An exposed strand edge offers backbone hydrogen bonds only to a partner that lines up with it, while a neighbouring helix that mixes charged and nonpolar side chains asks for a match in both shape and charge. A nanobody has to meet both demands at this site on the chemotaxis protein methyltransferase CheR from Archangiaceae.

The target sequence is: MENSGTPHRSVLLVEDDPANWLTLSAVLEEAGFTVAVAESLPQAGQLLEGQPRYDAVLMDWSLGDGDARELIPLVRRRVPAAKIVLVSGQGRAAPPVQVDAVFHKGAHVDELLACLERLLSPGRG

The starting nanobody is: EVQLVESGGGVVQPGGSLRLSCAASGFTFSKYWMEWVRQAPGKGPEWVSSIADKGSIELYADSVKGRFTISRDNSKNTLYLQMNSLRPEDTALYYCARGPEAGYYGDPGSFDYSSQGTLVTVSS

Structure prediction before any mutation:
């Protein structure tokens, strides 16, 4: 069976600013991703405690009520195959954390898509 | 003639740190993704980390994430790898490589030119 149709590409976007997540989710959905949005750490926790099927988790570094890095152990436990992308604010080096990629917000959104294609490519090589 | 010249290798105890540098010449450095690759004795090449042409994206292999940091300085045509919390299994020949040109996305770890490599040995 040569079924190479659209692979399941599911993303959890953790972002508390509606202007940002509306834009990012629209771009990701147009590129073929299924997007779930968590606007807070508790909401992200609830989504991760279900039986989630996320290929990637995009975490905004700066959430209004907390530090998105607190989710990393939960993601590793609940969705161990997911790639974690830290979305870092303009103009700073992200601290060293156990993530698969860092995306710096000053870049064009097409670069985020390139990052995800590179992380999730089954060809690897 | 594309040239990549790395430095900074050496012998270090477990838990130690090293910083590798890679000086690039012969091409427009700021137009290319850059890669770090390592090859342990008796093993094939292992991709370590990649950085986008403007530094906007950093990618890390599972084996090094949280311990290694890739960076670049396009004004100096130089690529860096900061290696912290080194382990004996990090022992390898480390080399830098030119990845895809921006806008022409290639497979992860793809490269066309590489340096000769610098040896990193982590042992007590």
């Amino acid at each position: 069976m040569e079924n190479s149709g659209t692979p399941h590409r599911s993303v959890l976007l953790v972002e508390d600013d509606p202007a940002n997540w509306l834009t990012l989710s629209a771009v990701l959905e147009e590129a073929g991703f299924t997007v779930a949005v968590a606007e807070s750490l508790p909401q992200a926790g609830q989504l991760l405690e279900g039986q989630p099927r996320y290929d990637a988790v995009l975490m905004d570094w700066s959430l209004g009520d907390g530090d998105a890095r607190e989710l990393i152990p939960l993601v590793r436990r609940r969705v161990p195959a997911a790639k974690i992308v830290l979305v870092s604010g303009q103009g700073r080096a992200a601290p060293p954390v156990q993530v698969d990629a860092v995306f710096h917000k000053g870049a064009h959104v097409d670069e985020l898509l390139a990052c995800l294609e590179r992380l999730l490519s089954p060809g690897r090589g | 003639e594309v040239q990549l010249v790395e430095s900074g290798g050496g012998v270090v105890q477990p838990g130690g740190s090293l910083r590798l540098s890679c000086a690039a010449s012969g091409f427009t450095f700021s137009k290319y993704w850059m890669e770090w690759v390592r090859q342990a004795p008796g093993k094939g090449p292992e991709w370590v980390s990649s950085i986008a042409d403007k530094g906007s994206i950093e990618l890390y292999a599972d084996s090094v994430k949280g311990r290694f940091t890739i960076s670049r300085d396009n004004s100096k045509n130089t690529l860096y790898l900061q290696m912290n919390s080194l382990r004996p299994e990090d022992t390898a020949l480390y080399y830098c490589a030119r990845g895809p040109e921006a806008g022409y996305y290639g497979d992860p770890g793809s490269f066309d030119y590489s340096s000769q490599g610098t040896l990193v040995t982590v042992s007590s």

All structures and outcomes here are computed predictions rather than measurements, and real binding may differ. Residues are numbered sequentially along each chain, not by an antibody scheme.

At the start, binder Ser56, Glu58 and Tyr60, in and just after the second binding loop (CDR2), pair backbone to backbone with target His104, Val102 and Asp100. On the helix, target Arg118 forms a salt bridge with binder Glu35 and touches binder Trp33 and the third loop (CDR3). Each trial changes the parent, meaning the best design so far, and is compared with it.

What happens when binder glutamate 58 changes to methionine? The variant is predicted to bind worse and is set aside. Besides pairing with target Val102, Glu58 rests against it and hydrogen bonds to target His104. Methionine lacks the carboxylate, but the variant cannot be placed reliably on the target, so its contacts are unknown.

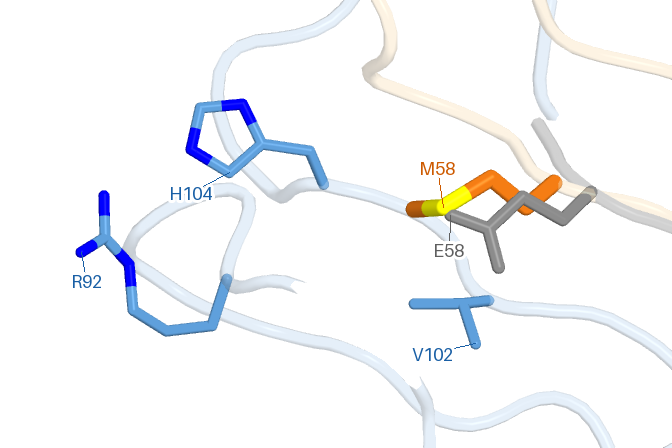
Glutamate 58 to methionine, with the old side chain gray, the new one orange, and target Arg92, Val102 and His104 blue. Only one of the repeated predictions is pictured each time, with dashes for its possible hydrogen bonds; the description keeps to bonds found in a majority of the models.

Does changing serine 110 to glutamate, late in the binder's CDR3, matter? Predicted binding is about the same, and the parent stays. Neither residue makes a lasting contact with the target, so the added charge appears to have nothing to act on.

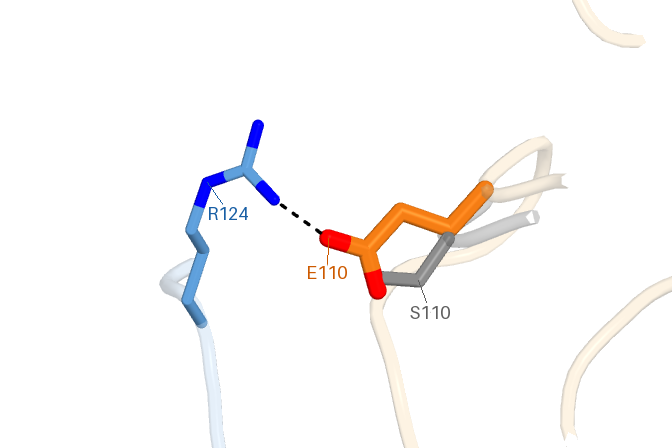
Serine 110 to glutamate, shown with target Arg124.

How does tyrosine 105 to glutamate, also in CDR3, fare? It is level with the parent by the score and is not kept. The tyrosine lies against target Glu117 and Arg118, whereas the glutamate finds no steady partner, and the salt bridge from binder Glu35 to target Arg118 disappears too. The contacts do not explain why these losses cost so little.

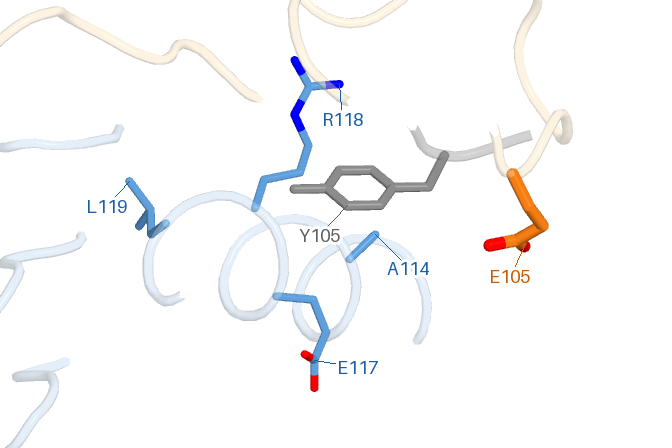
Tyrosine 105 to glutamate, shown with target Ala114, Glu117, Arg118 and Leu119.

What about tyrosine 105 to arginine? This is a better predicted binder and becomes the parent. Arginine also gives up the ring's contacts with target Glu117 and Arg118, and forms no persistent ones of its own. A positive charge may suit the surroundings of the acidic Glu117, although no specific contact in this model accounts for the gain.

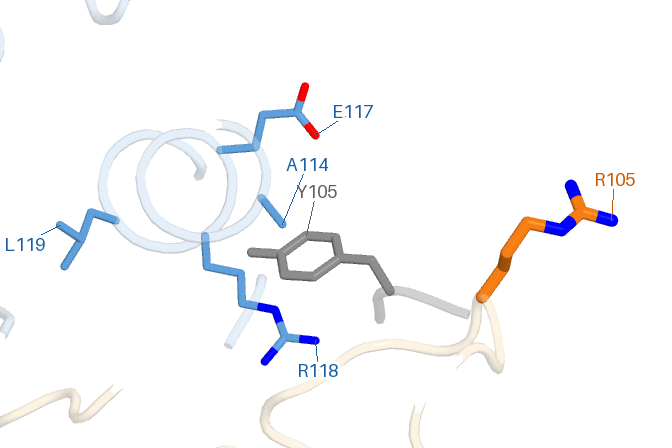
Tyrosine 105 to arginine, shown with target Ala114, Glu117, Arg118 and Leu119.

With Arg105 in the binder, what does glutamate 58 to methionine do? The design is predicted to bind far worse, so Glu58 stays. The parent holds target Val102 and His104 through this residue, while the variant again has no dependable placement. The arginine in CDR3 evidently does not compensate.

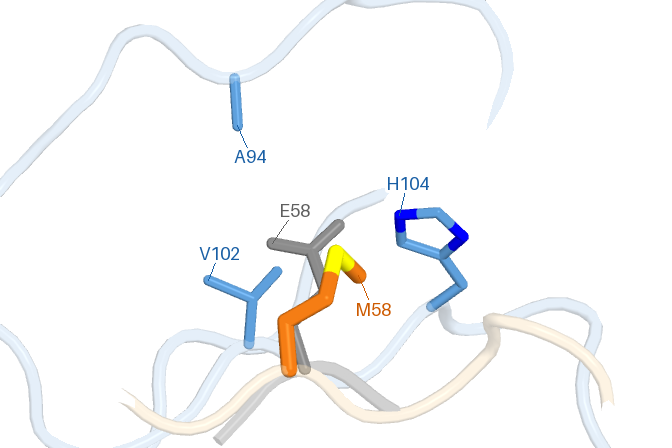
Glutamate 58 to methionine, shown with target Ala94, Val102 and His104.

How does the binder respond to glutamate 58 to aspartate? The result is far inferior by the score and is dropped. No trustworthy arrangement emerges to compare with glutamate's contacts at target Val102 and His104. Aspartate keeps the charge but is one methylene shorter, which suggests that reach or shape matters here. Its lower preference for strands may also contribute.

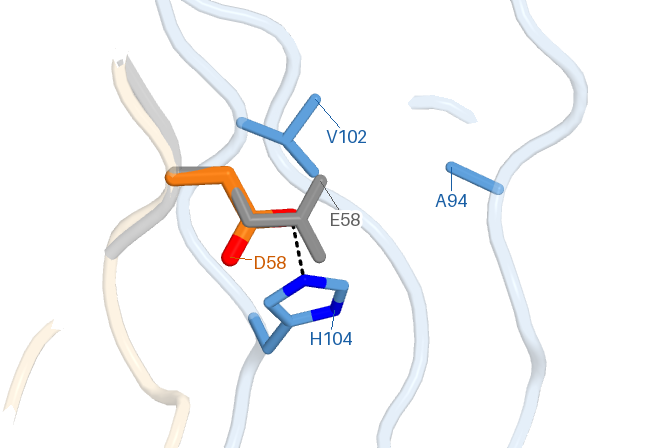
Glutamate 58 to aspartate, shown with target Ala94, Val102 and His104.

What follows from aspartate 107 to proline in CDR3? The variant is predicted to bind better, and Pro107 is carried forward with Arg105. The aspartate has no stable target contact, but the proline sits against target Ser121 and makes a backbone hydrogen bond to target Arg118. Because its ring restricts the backbone, proline may hold the loop in a shape that presents a carbonyl to the arginine.

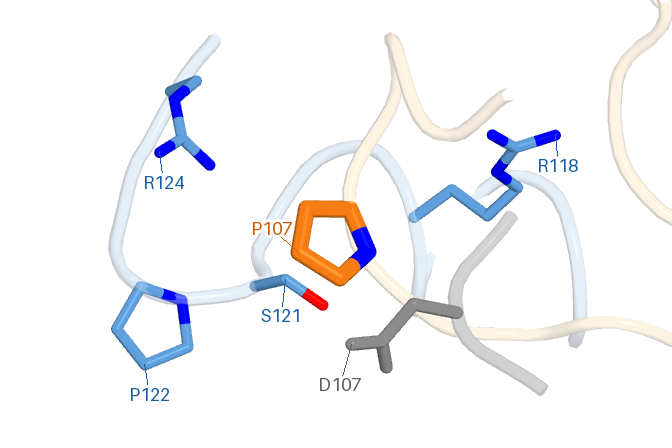
Aspartate 107 to proline, with the old binder laid onto the new pose beside target Arg118, Ser121, Pro122 and Arg124.

In this new parent, how does glutamate 58 to methionine fare? It gives a poorer predicted binder and is not kept. This time the contacts can be read: methionine preserves the backbone pairing with target Val102 and touches both Val102 and target His104, but the hydrogen bond to the histidine is gone. Nonpolar contact seems an incomplete substitute for that polar link.

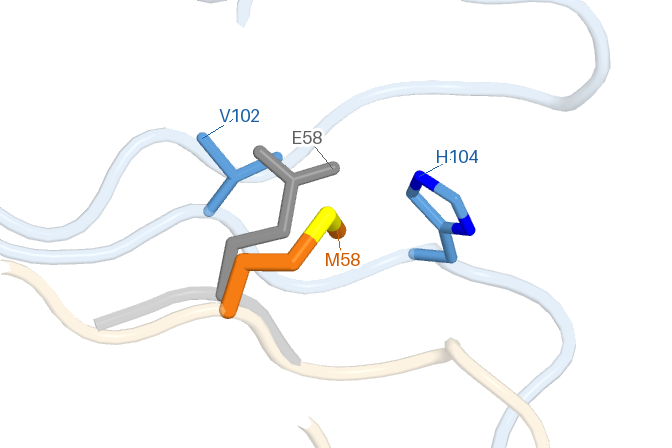
Glutamate 58 to methionine, shown with target Val102 and His104.

What is the effect of isoleucine 57 to histidine in CDR2? The design is predicted to bind far worse, and the parent stands. Ile57 lies where strand meets helix, against target Phe103, Glu111 and Cys115. A rigid, polar ring may fit that space badly, but the variant's position on the target is too uncertain to confirm this.

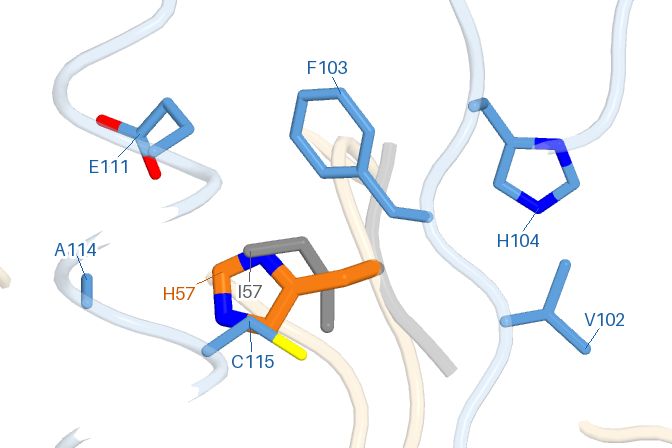
Isoleucine 57 to histidine, shown with target residues including Phe103, Glu111 and Cys115.

And serine 56 to isoleucine, next door in the binder? It is inferior by the score, so serine remains. The backbone bond to target His104 survives, but a hydrogen bond to target Glu111 is exchanged for nonpolar contact with target Ala107. Binder Lys65 also loses touch with target Gln98. A small hydroxyl probably suits the nearby carboxylate better than a branched hydrocarbon does.

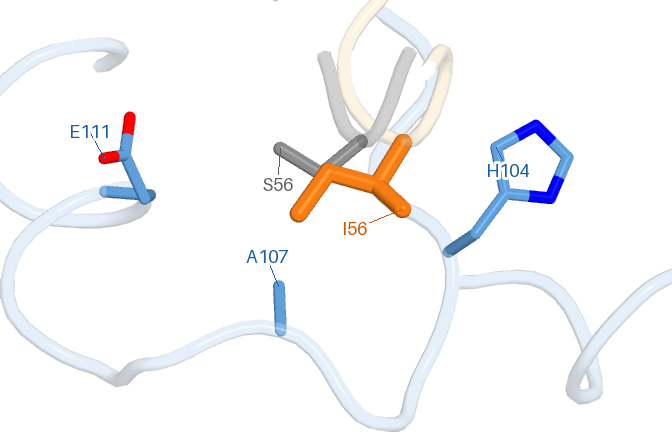
Serine 56 to isoleucine, shown with target His104, Ala107 and Glu111.

What does proline 108 to tryptophan do in CDR3? It makes a much poorer predicted binder and is discarded. The proline only grazes target Arg118, whereas the tryptophan lies against it, and binder Ser56 gains contact with target Ala107. These added contacts do not explain the decline. One possibility is that the loop depends on proline's stiffness or cannot easily house so large a ring.

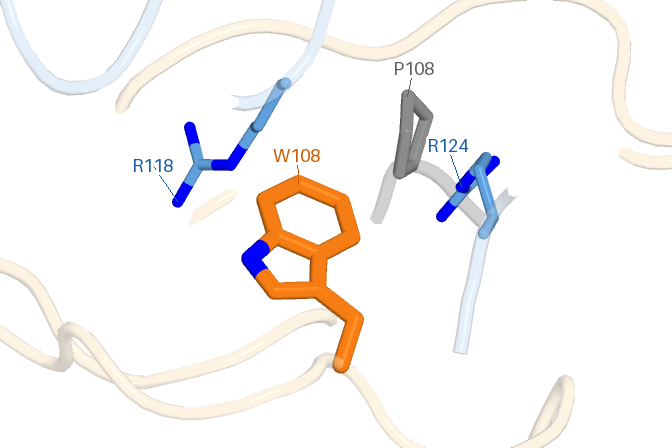
Proline 108 to tryptophan, with the old binder laid onto the new pose beside target Arg118 and Arg124.

How does glutamate 58 to valine compare with the parent? It is predicted to bind far worse, and glutamate is retained. Valine generally suits strands, and it keeps both the backbone pairing and the packing with target Val102. It cannot, however, replace the hydrogen bond to target His104. Together with methionine and aspartate, it suggests that this position needs length and a polar tip at once.

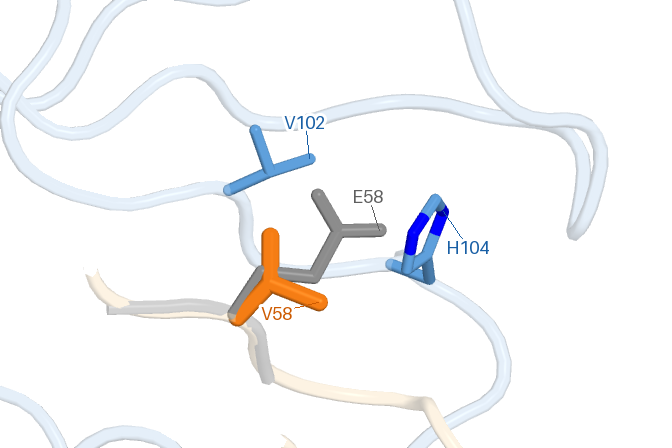
Glutamate 58 to valine, shown with target Val102 and His104.

What comes of changing the binder's tyrosine 104 to glutamate? The variant is a poorer predicted binder and is left behind. This CDR3 tyrosine leans on target Arg118, while glutamate makes no lasting contact despite its complementary charge. Binder Asp53 is no longer close to the like charge of target Glu111, but any relief appears too small to make up for losing the ring.

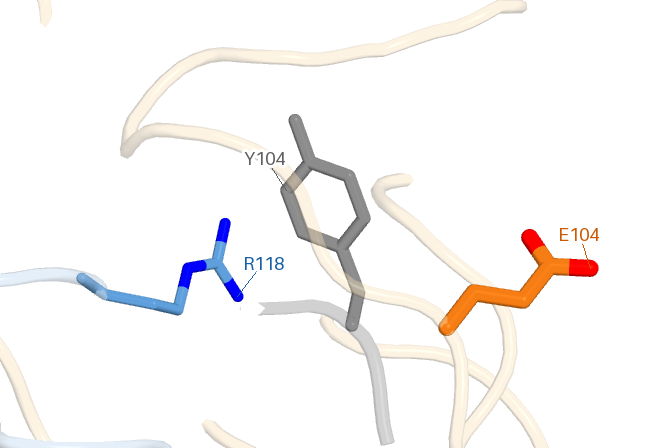
Tyrosine 104 to glutamate, shown with target Arg118.

Where does arginine 105 to phenylalanine leave the design? It is far inferior by the score, so Arg105 stays. In the present parent, the arginine touches target Ala114 and Glu117, and phenylalanine keeps only Ala114. Elsewhere, binder Pro107 gains contact with target Gly123, and binder Lys65 loses its packing against target Asp100. A plausible reading is that a flexible cation suits the area around Glu117 better than a neutral ring.

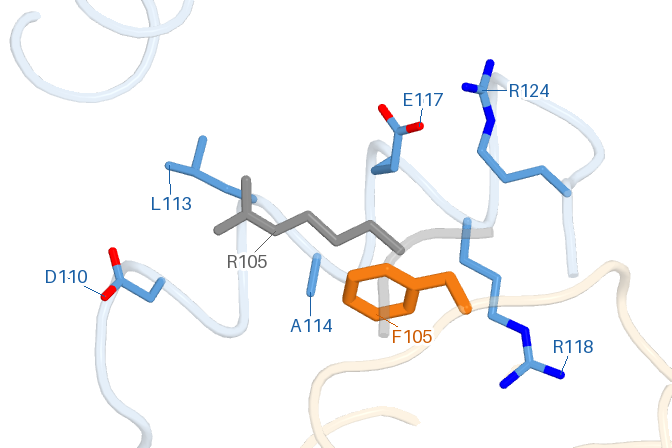
Arginine 105 to phenylalanine, shown with target residues including Ala114, Glu117 and Arg118.

What happens with isoleucine 57 to alanine? The design is superior by the score, and Ala57 joins Arg105 and Pro107 in the parent. Alanine still touches target Cys115 but no longer reaches target Phe103 or Glu111. Meanwhile, binder Arg105 gains a salt bridge to target Glu117, and binder Leu59 loses contact with target Arg118. The smaller side chain may let the nanobody settle differently against the helix, an idea that also fits the poor result with bulky histidine.

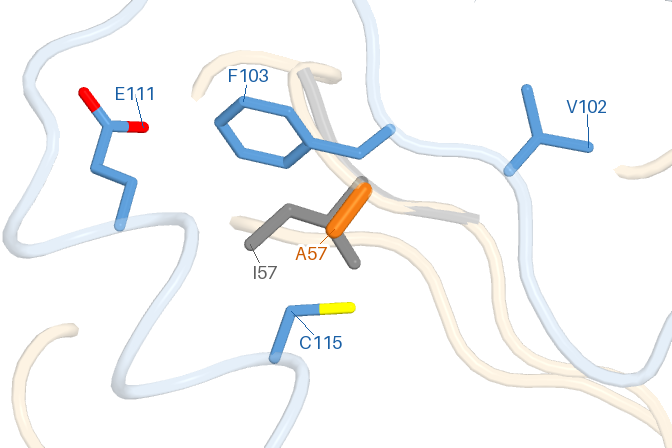
Isoleucine 57 to alanine, shown with target Val102, Phe103, Glu111 and Cys115.

Does serine 110 to glutamate matter in this parent? Predicted binding is essentially unchanged, and the change is not adopted. The serine just brushes target Arg118, and the glutamate has no steady partner, as would be expected at the margin of the interface.

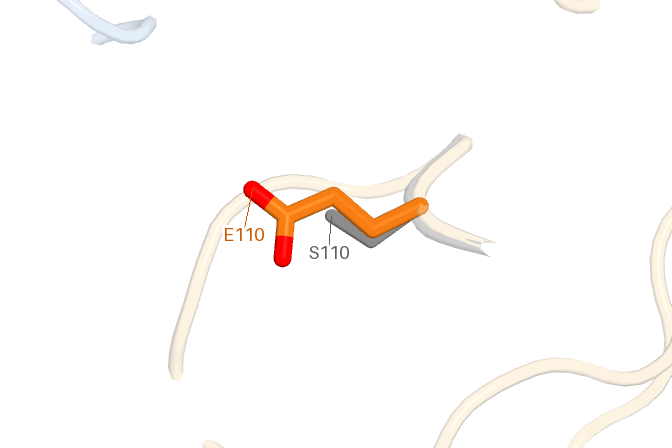
Serine 110 to glutamate, with no target residue close enough to be drawn.

How does the binder take proline 107 to tyrosine? It is predicted to bind far worse, so proline stays. Tyrosine keeps the backbone hydrogen bond to target Arg118 and the contact with target Ser121, but loses target Gly123. Binder Tyr104 also comes away from Arg118, while binder Leu59 regains it. Since both aspartate and tyrosine trail proline, control of loop shape is a likely part of its value.

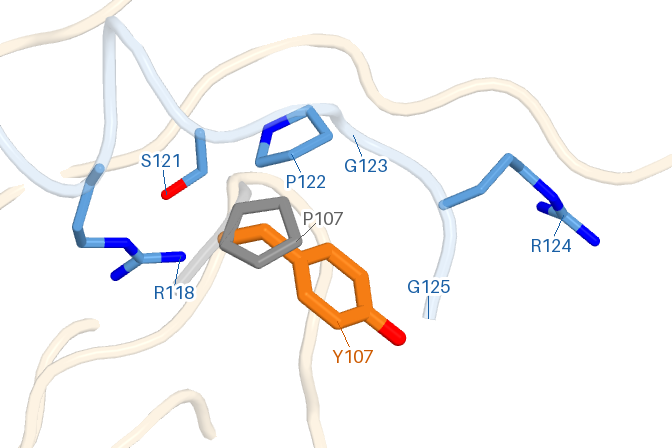
Proline 107 to tyrosine, shown with target residues including Arg118, Ser121 and Gly123.

What results from leucine 59 to phenylalanine, on the binder's pairing strand? This is a much poorer predicted binder, and the parent is kept. The ring retains leucine's contacts with target Ala101 and Leu119 and adds target Cys115. Binder Glu58 gains packing against target His104, and binder Asp53 is no longer near target Glu111. However, target Arg118 loses both its contact with binder Tyr104 and its hydrogen bond to the backbone of binder Gly106. Extra bulk on the strand may therefore disturb the way CDR3 meets the helix.

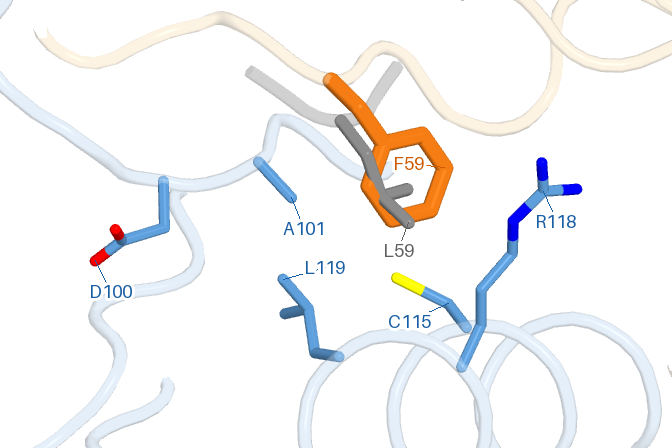
Leucine 59 to phenylalanine, shown with target Asp100, Ala101, Cys115, Arg118 and Leu119.

The best design of the series combines isoleucine 57 to alanine, tyrosine 105 to arginine and aspartate 107 to proline. It is predicted to bind far better than the start, and its interface is modelled with confidence.

Its sequence is: EVQLVESGGGVVQPGGSLRLSCAASGFTFSKYWMEWVRQAPGKGPEWVSSIADKGSAELYADSVKGRFTISRDNSKNTLYLQMNSLRPEDTALYYCARGPEAGYRGPPGSFDYSSQGTLVTVSS

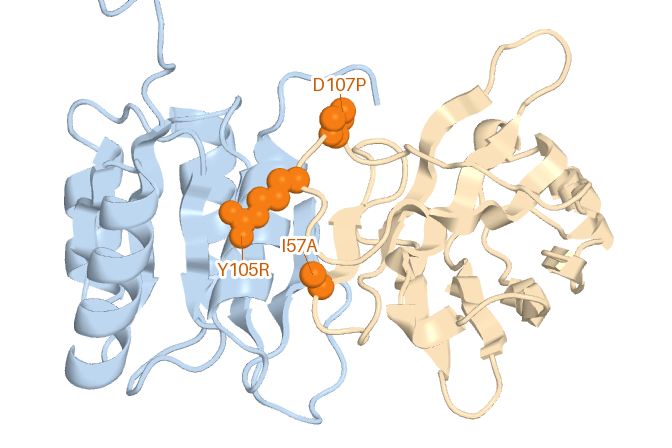
The whole final complex, with the target pale blue, the binder pale orange and the side chains that differ from the start as orange spheres.

Against this target, the predictions favor a binder that pairs with the exposed strand and surrounds Arg118 on the helix. Binder Ser56, Glu58 and Tyr60 supply the backbone pairing, with a salt bridge from binder Lys65 to target Asp100 alongside. Along this stretch, the preferred side chains are a small hydrogen bond donor at 56 for target Glu111, a small nonpolar group at 57 for target Cys115, a full-length glutamate at 58 for target His104, and leucine at 59 for target Ala101 and Leu119.

At the helix, binder Trp33 and Glu35 give target Arg118 an aromatic face and a countercharge, although no trial changes them. In CDR3, the predictions favor tyrosine at 104 against that arginine, arginine at 105 near target Glu117, and prolines at 107 and 108, probably to shape the loop. Binder position 110 accepts serine or glutamate about equally. The changes to avoid in the binder are aromatic rings at 57, 59, 105, 107 or 108, a branched hydrocarbon at 56, an acid at 104, and shortening Glu58 or removing its carboxylate.